Reshaping a nanobody against Fusobacterium 8-oxo-dGTP diphosphatase

The target, 8-oxo-dGTP diphosphatase from Fusobacterium: MKKHLQVVGAMLVNKEGRILSTLRPLGKKLGNYWEFPGGKVEPGETKEEAVVREILEELDCHIEVEKEVGENTLDYGDVIITLTVFQCRMKDEVTVKEHDAFVWIKPENLLSLVWAPVDIPILEKIVEEKKGE

The starting nanobody: EVQLVESGGGLVQPGRSLTLSCAASGFTFDLFVFGWYRQAPGKQRELVAAINDRGTNYADSVKGRFTISRDNAKNSIYLQMNSLRPEDTALYYCARGFLTSKFDDFIYWGQGTQVTVSS

The site combines strand residues of the target (L5, V7, K40, I81) with loops bearing L26, Y33, E35, Y76 and D78, and the helical P117. The nanobody's CDR3 reaches E35 and the strands, CDR1 rests against Y76, and CDR2 lies along L26 and Y33.

All structures and binding effects here are computational estimates that only experiments could confirm. Numbering runs sequentially along each chain, without an antibody scheme. Every substitution is in the nanobody, and each mutant is compared with the current lead, initially the starting design.

What happens with A to M at position 50 and R to K at position 54? A50 touches the target's L26, while R54 lies against its Y33 and V114 and hydrogen-bonds to its N32 backbone.

Prediction: Binding is essentially unchanged, and the lead stays. M50 adds contact with target L30, while K54 keeps the packing but loses the hydrogen bond. These effects may cancel, or both may be minor.

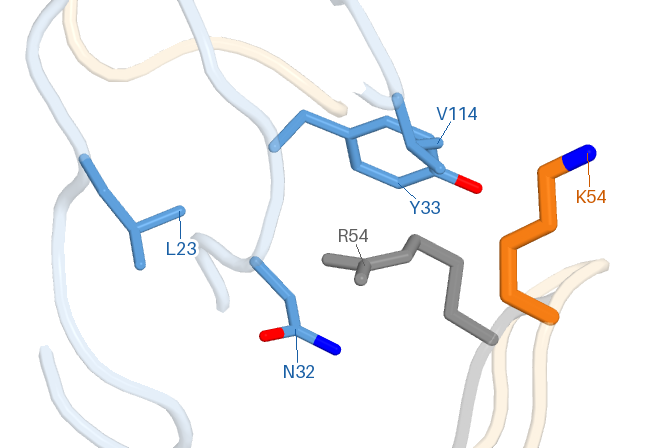
R to K at position 54, with the old side chain gray, the new one orange, and target N32, Y33 and V114 blue. Only one of the repeated predictions is pictured each time, with dashes for its possible hydrogen bonds; the description keeps to bonds found in a majority of the models.

What about D to N at position 53 with S to G at position 101? D53 hydrogen-bonds to target Y33, and S101 touches target R24 and bonds to E35 through both side chain and backbone.

Prediction: This mutant comes out behind, with no reliable placement on the target. Glycine removes a hydroxyl and may loosen CDR3, though the lost charge at 53 could also matter.

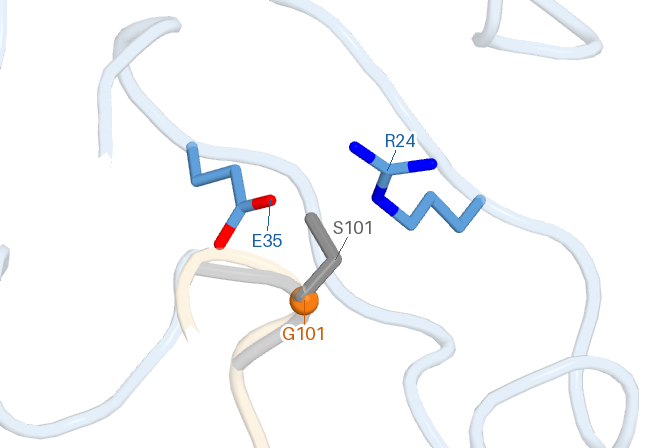
S to G at position 101, beside target R24 and E35.

How does G to R at position 26 fare with K to I at position 102? G26 grazes target G77 and D78. K102 lies along target V7, G38 and G39, forms salt bridges with E35 and D119, and bonds to the F36 backbone.

Prediction: Modelled binding is reduced, and no dependable complex emerges. Isoleucine cannot pair with the target's acids, a plausible cause that cannot be separated from the new arginine.

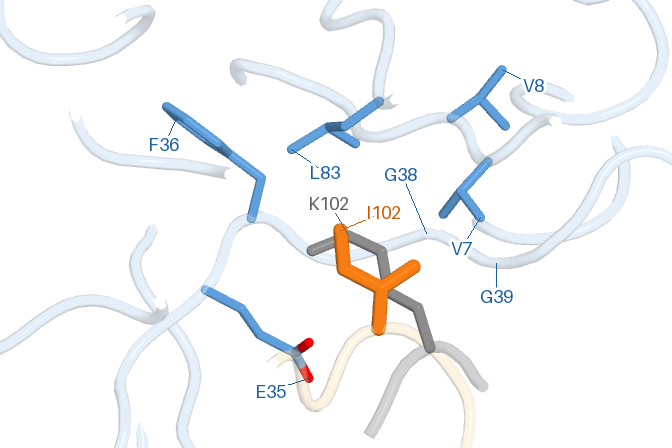
K to I at position 102, among target V7, E35, F36 and G39.

Suppose we take R to M at position 54 and R to N at position 96. R54 meets target N32, Y33 and V114, and R96 forms a salt bridge with target D78. What follows?

Prediction: The mutant is a poorer predicted binder, with an uncertain orientation. Asparagine lacks the charge for that salt bridge, which may explain the loss, although methionine could contribute.

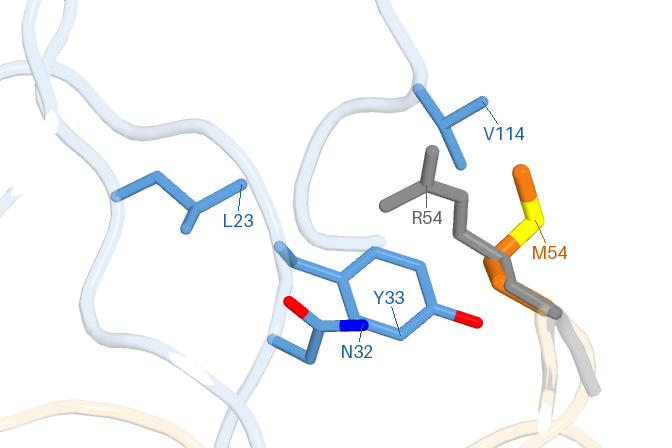
R to M at position 54, overlaid on the earlier pose near target N32, Y33 and V114.

What comes of G to Q at position 26, F to E at position 103 and F to Y at position 106? G26 borders target D78, F103 rests on target L5, K40 and I81, and F106 on target K3 and L5.

Prediction: Computed binding is reduced, and the geometry is unresolved. Putting a carboxylate against leucine and isoleucine is probably costly, but the other substitutions remain suspects.

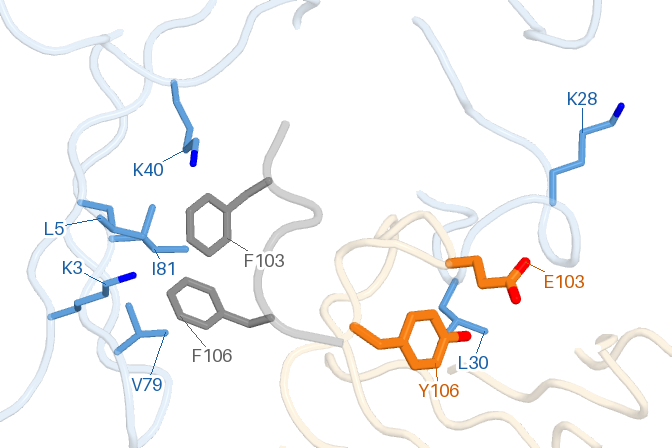
F to E at position 103 and F to Y at position 106, overlaid on the earlier pose near target L5, K40 and I81.

What do L to I at position 31 and K to R at position 102 do? L31 touches target Y76 and P117, and K102 pairs with target E35 and D119.

Prediction: The mutant comes out about level and is not kept. R102 preserves the salt bridges and the bond to target F36, suggesting that either long, positive side chain serves. I31 retains only target Y76, and the nanobody's T28 loses its backbone bond to that tyrosine.

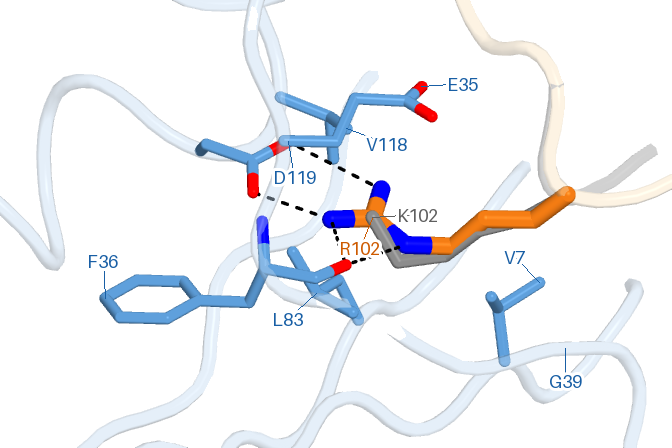
K to R at position 102, near target E35, F36 and D119.

How about A to R at position 50, N to P at position 52 and R to K at position 96? A50 contacts target L26, N52 skims the target loop around Y33, and R96 pairs with target D78.

Prediction: It is expected to bind worse, and its contacts cannot be trusted. Arginine may crowd the loop, proline may distort CDR2, or lysine may reach the acid less well.

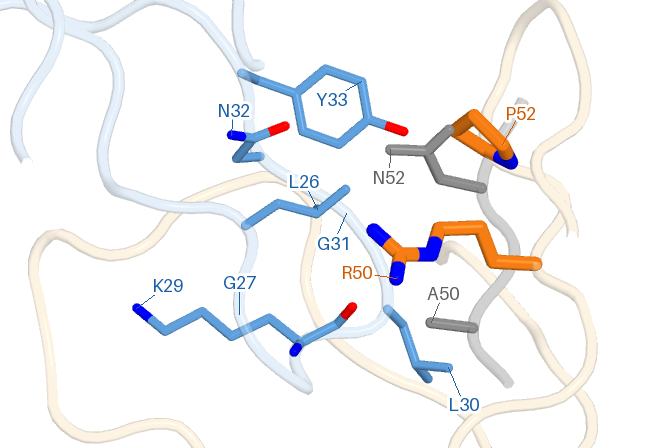
A to R at position 50 and N to P at position 52, facing target L26, L30 and Y33.

What should we expect from R to V at position 54 and T to S at position 100? R54 engages target N32, Y33 and V114, while T100 hydrogen-bonds to target E35.

Prediction: Modelled binding is improved, and this becomes the current lead. V54 keeps only the contact with target V114, and S100 retains the hydrogen bond. A compact nonpolar group may suit the target's valine, but the contacts do not show which substitution helps.

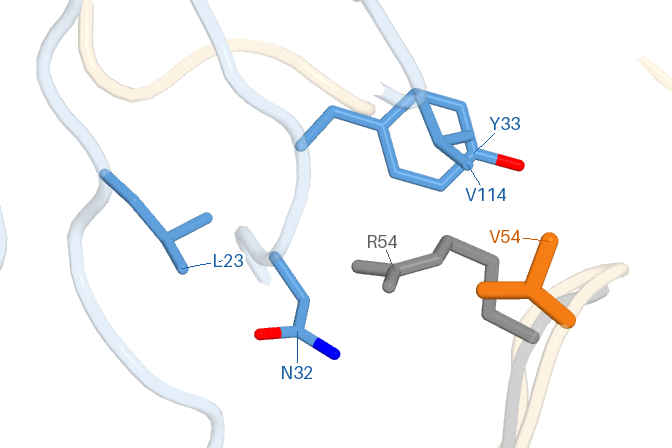
R to V at position 54, beside target N32, Y33 and V114.

Where do G to E at position 26 and F to R at position 106 take us? G26 sits at the edge of target G77 and D78, and F106 leans on target L5.

Prediction: The mutant falls behind. E26 brings negative charge close to target D78, probably causing repulsion, and R106 finds no lasting partner. Nearby, the nanobody's V2 loses its contact with D78, and its T28 loses the backbone bond to target Y76.

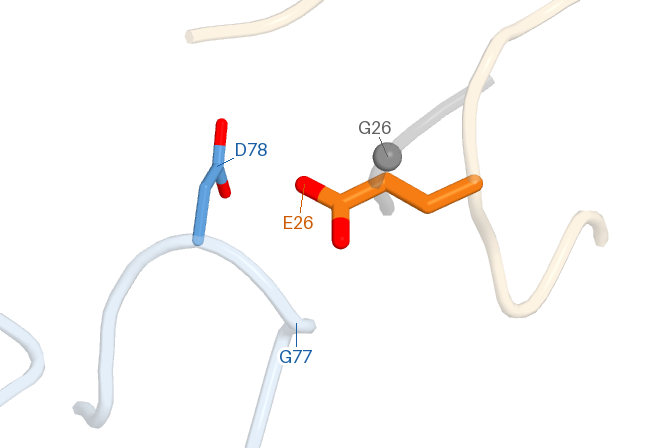
G to E at position 26, near target G77 and D78.

And F to T at position 98 with F to Y at position 103? In the current lead, F98 covers target Y76 and V79, and F103 covers target V7 and I81.

Prediction: Binding is about the same, so the lead stands. Y103 keeps the ring's contacts, while T98 only brushes target N32. The nanobody shifts, and its L99 trades target P117 for Y76, perhaps compensating for the missing ring.

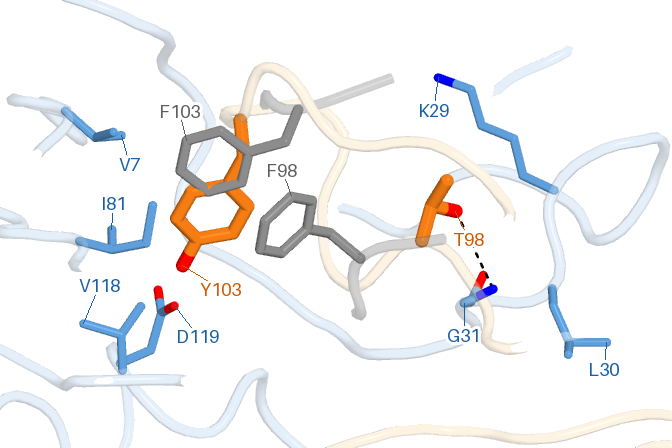
F to Y at position 103 and F to T at position 98, with target V7, L30 and I81.

What is the effect of F to Y at position 27 and D to E at position 104? F27 lightly contacts target Y76 through D78, and D104 forms a salt bridge with target K29.

Prediction: This is a poorer predicted binder. E104 pairs with target R24 instead, and Y27 has no stable contact. The nanobody's T28 loses its backbone bond, and its L31 and V54 lose packing, so even conservative substitutions may unsettle the wider interface.

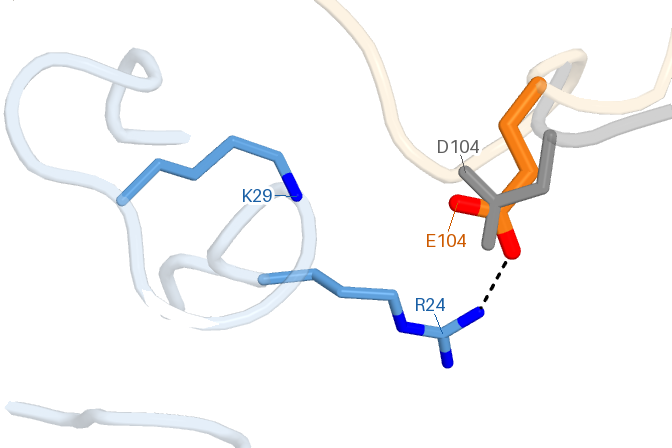
D to E at position 104, with target R24 and K29.

Now consider N to Y at position 57, G to M at position 97 and L to P at position 99. N57 touches target L26 and bonds to its backbone, G97 grazes target L30, and L99 contacts target Y33 and P117. Which way does it go?

Prediction: The mutant comes out ahead and becomes the current lead. Y57 spreads over target G27, K28 and L30, P99 keeps leucine's partners and adds target Y76, and M97 makes no consistent contact. Broader packing or a stiffer CDR3 may outweigh what is lost, namely the salt bridge from D104 to target K29 and framework contact with target L30.

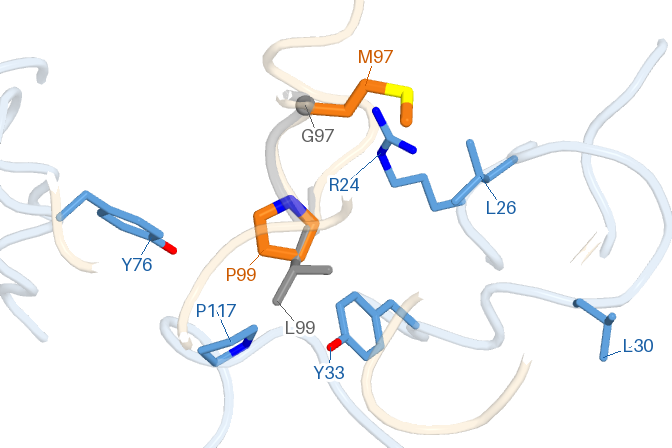
L to P at position 99 and G to M at position 97, near target L30, Y33, Y76 and P117.

What follows from N to S at position 52 and F to L at position 106? N52 now rests against target Y33, and F106 against target L5.

Prediction: It is expected to bind better, and both substitutions are carried forward. S52 still meets target Y33, while L106 scarcely reaches target L5 and K40. The contacts do not explain the gain.

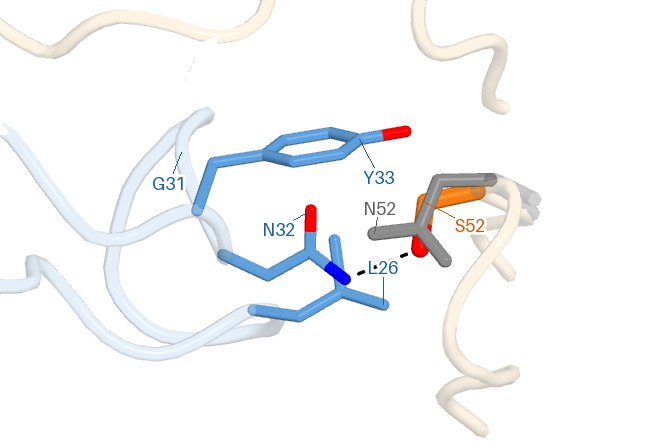
N to S at position 52, beside target L26, N32 and Y33.

How do S to F at position 52, R to Y at position 96 and L to A at position 106 turn out? S52 touches target Y33, R96 pairs with target D78, and L106 is peripheral.

Prediction: Computed binding is greatly reduced. F52 and Y96 make only glancing contacts, A106 makes no steady one, and both the salt bridge and T28's backbone bond to target Y76 disappear. Every mutant replacing R96 fares worse, which suggests its importance, though none changes it alone.

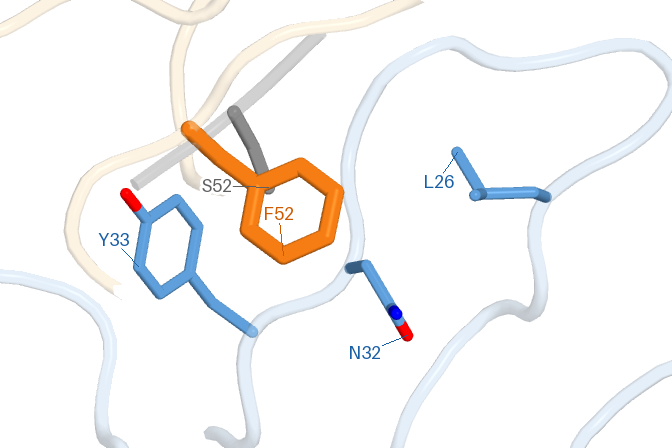
S to F at position 52, facing target L26, N32 and Y33.

What about T to A at position 56 with F to V at position 103? T56 brushes target L26, while F103 spans target L5, V7, K40 and I81.

Prediction: Binding is roughly unchanged, and the lead is retained. A56 has no regular partner, V103 keeps target K40 and I81, and D104 loses its bridge to target R24. A smaller nonpolar group seems sufficient, perhaps helped by K102 gaining contact with target V8 and L83.

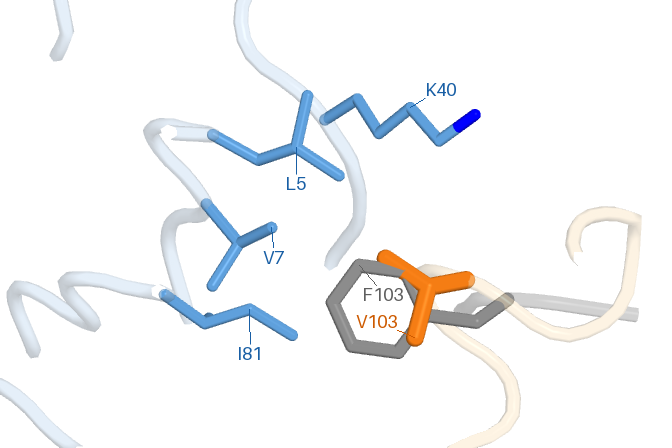
F to V at position 103, among target L5, V7, K40 and I81.

What results from F to I at position 32 and V to Y at position 54? F32 lies on target Y76, and V54 on target N32 and V114.

Prediction: The mutant comes out behind. I32 keeps its partner and Y54 adds target Y33, but the nanobody's L31 loses target Y76 and its Y57 loses target G27. The larger ring may displace neighbours, or isoleucine may support CDR1 less well.

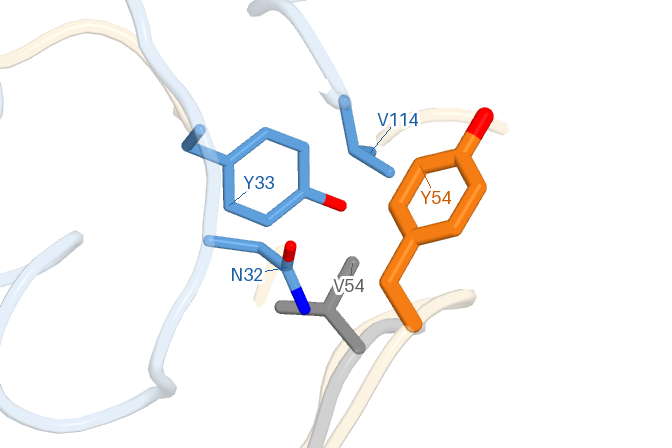
V to Y at position 54, against target N32, Y33 and V114.

How does F to V at position 32 fare with F to M at position 98? Both rings contact target Y76, and F98 also reaches target V79 and I81.

Prediction: The two designs are about even, and the lead stays. M98 holds only target Y76, which V32 hardly reaches. The nanobody's P99 and F103 gain contact with that tyrosine, possibly compensating, although F103 leaves target L5, V7 and K40.

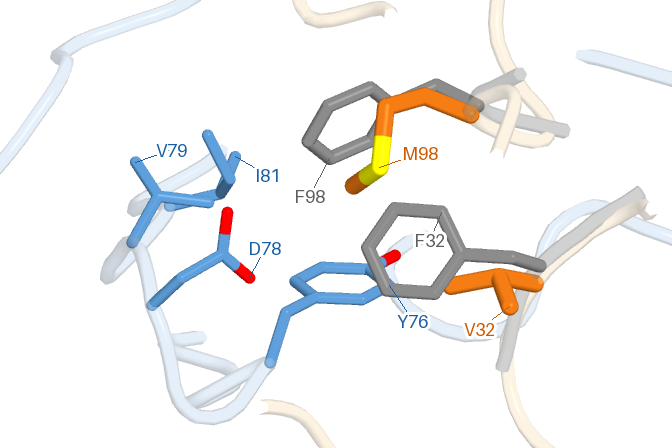
F to M at position 98 and F to V at position 32, around target Y76, V79 and I81.

The best design overall: EVQLVESGGGLVQPGRSLTLSCAASGFTFDLFVFGWYRQAPGKQRELVAAISDVGTYYADSVKGRFTISRDNAKNSIYLQMNSLRPEDTALYYCARMFPSSKFDDLIYWGQGTQVTVSS

It carries S52, V54, Y57, M97, P99, S100 and L106, and is predicted to bind far better than the start, with moderate confidence in the modelled interface.

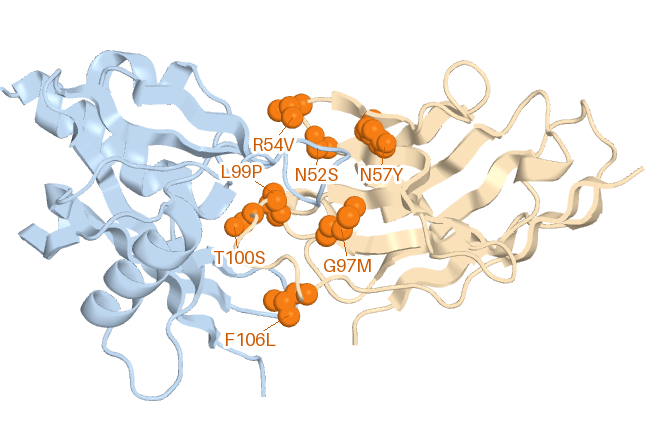
The final complex, with the target pale blue, the nanobody pale orange and the substituted side chains as orange spheres.

So what does this target want? The predictions favor a CDR3 that complements its charges: lysine or arginine at 102 and small hydroxyl side chains at 100 and 101 for target E35, arginine at 96 for target D78, and aspartates at 104 and 105 for target R24 and K40. They favor an aromatic or nonpolar group at 103 against target I81, and nonpolar cover for target Y76 from positions 31, 32 and 98, with some freedom of shape.

The best predicted combination also has compact residues at 52 and 54 near target Y33 and V114, tyrosine at 57 over target L26 and G27, methionine at 97 on target L30, and proline at 99 against target P117. Because substitutions come in groups, each preference remains an inference. With that caution, the predictions argue against replacing R96 or G26, removing the charge at 102, placing an acid at 103, or putting large rings at 52 and 54.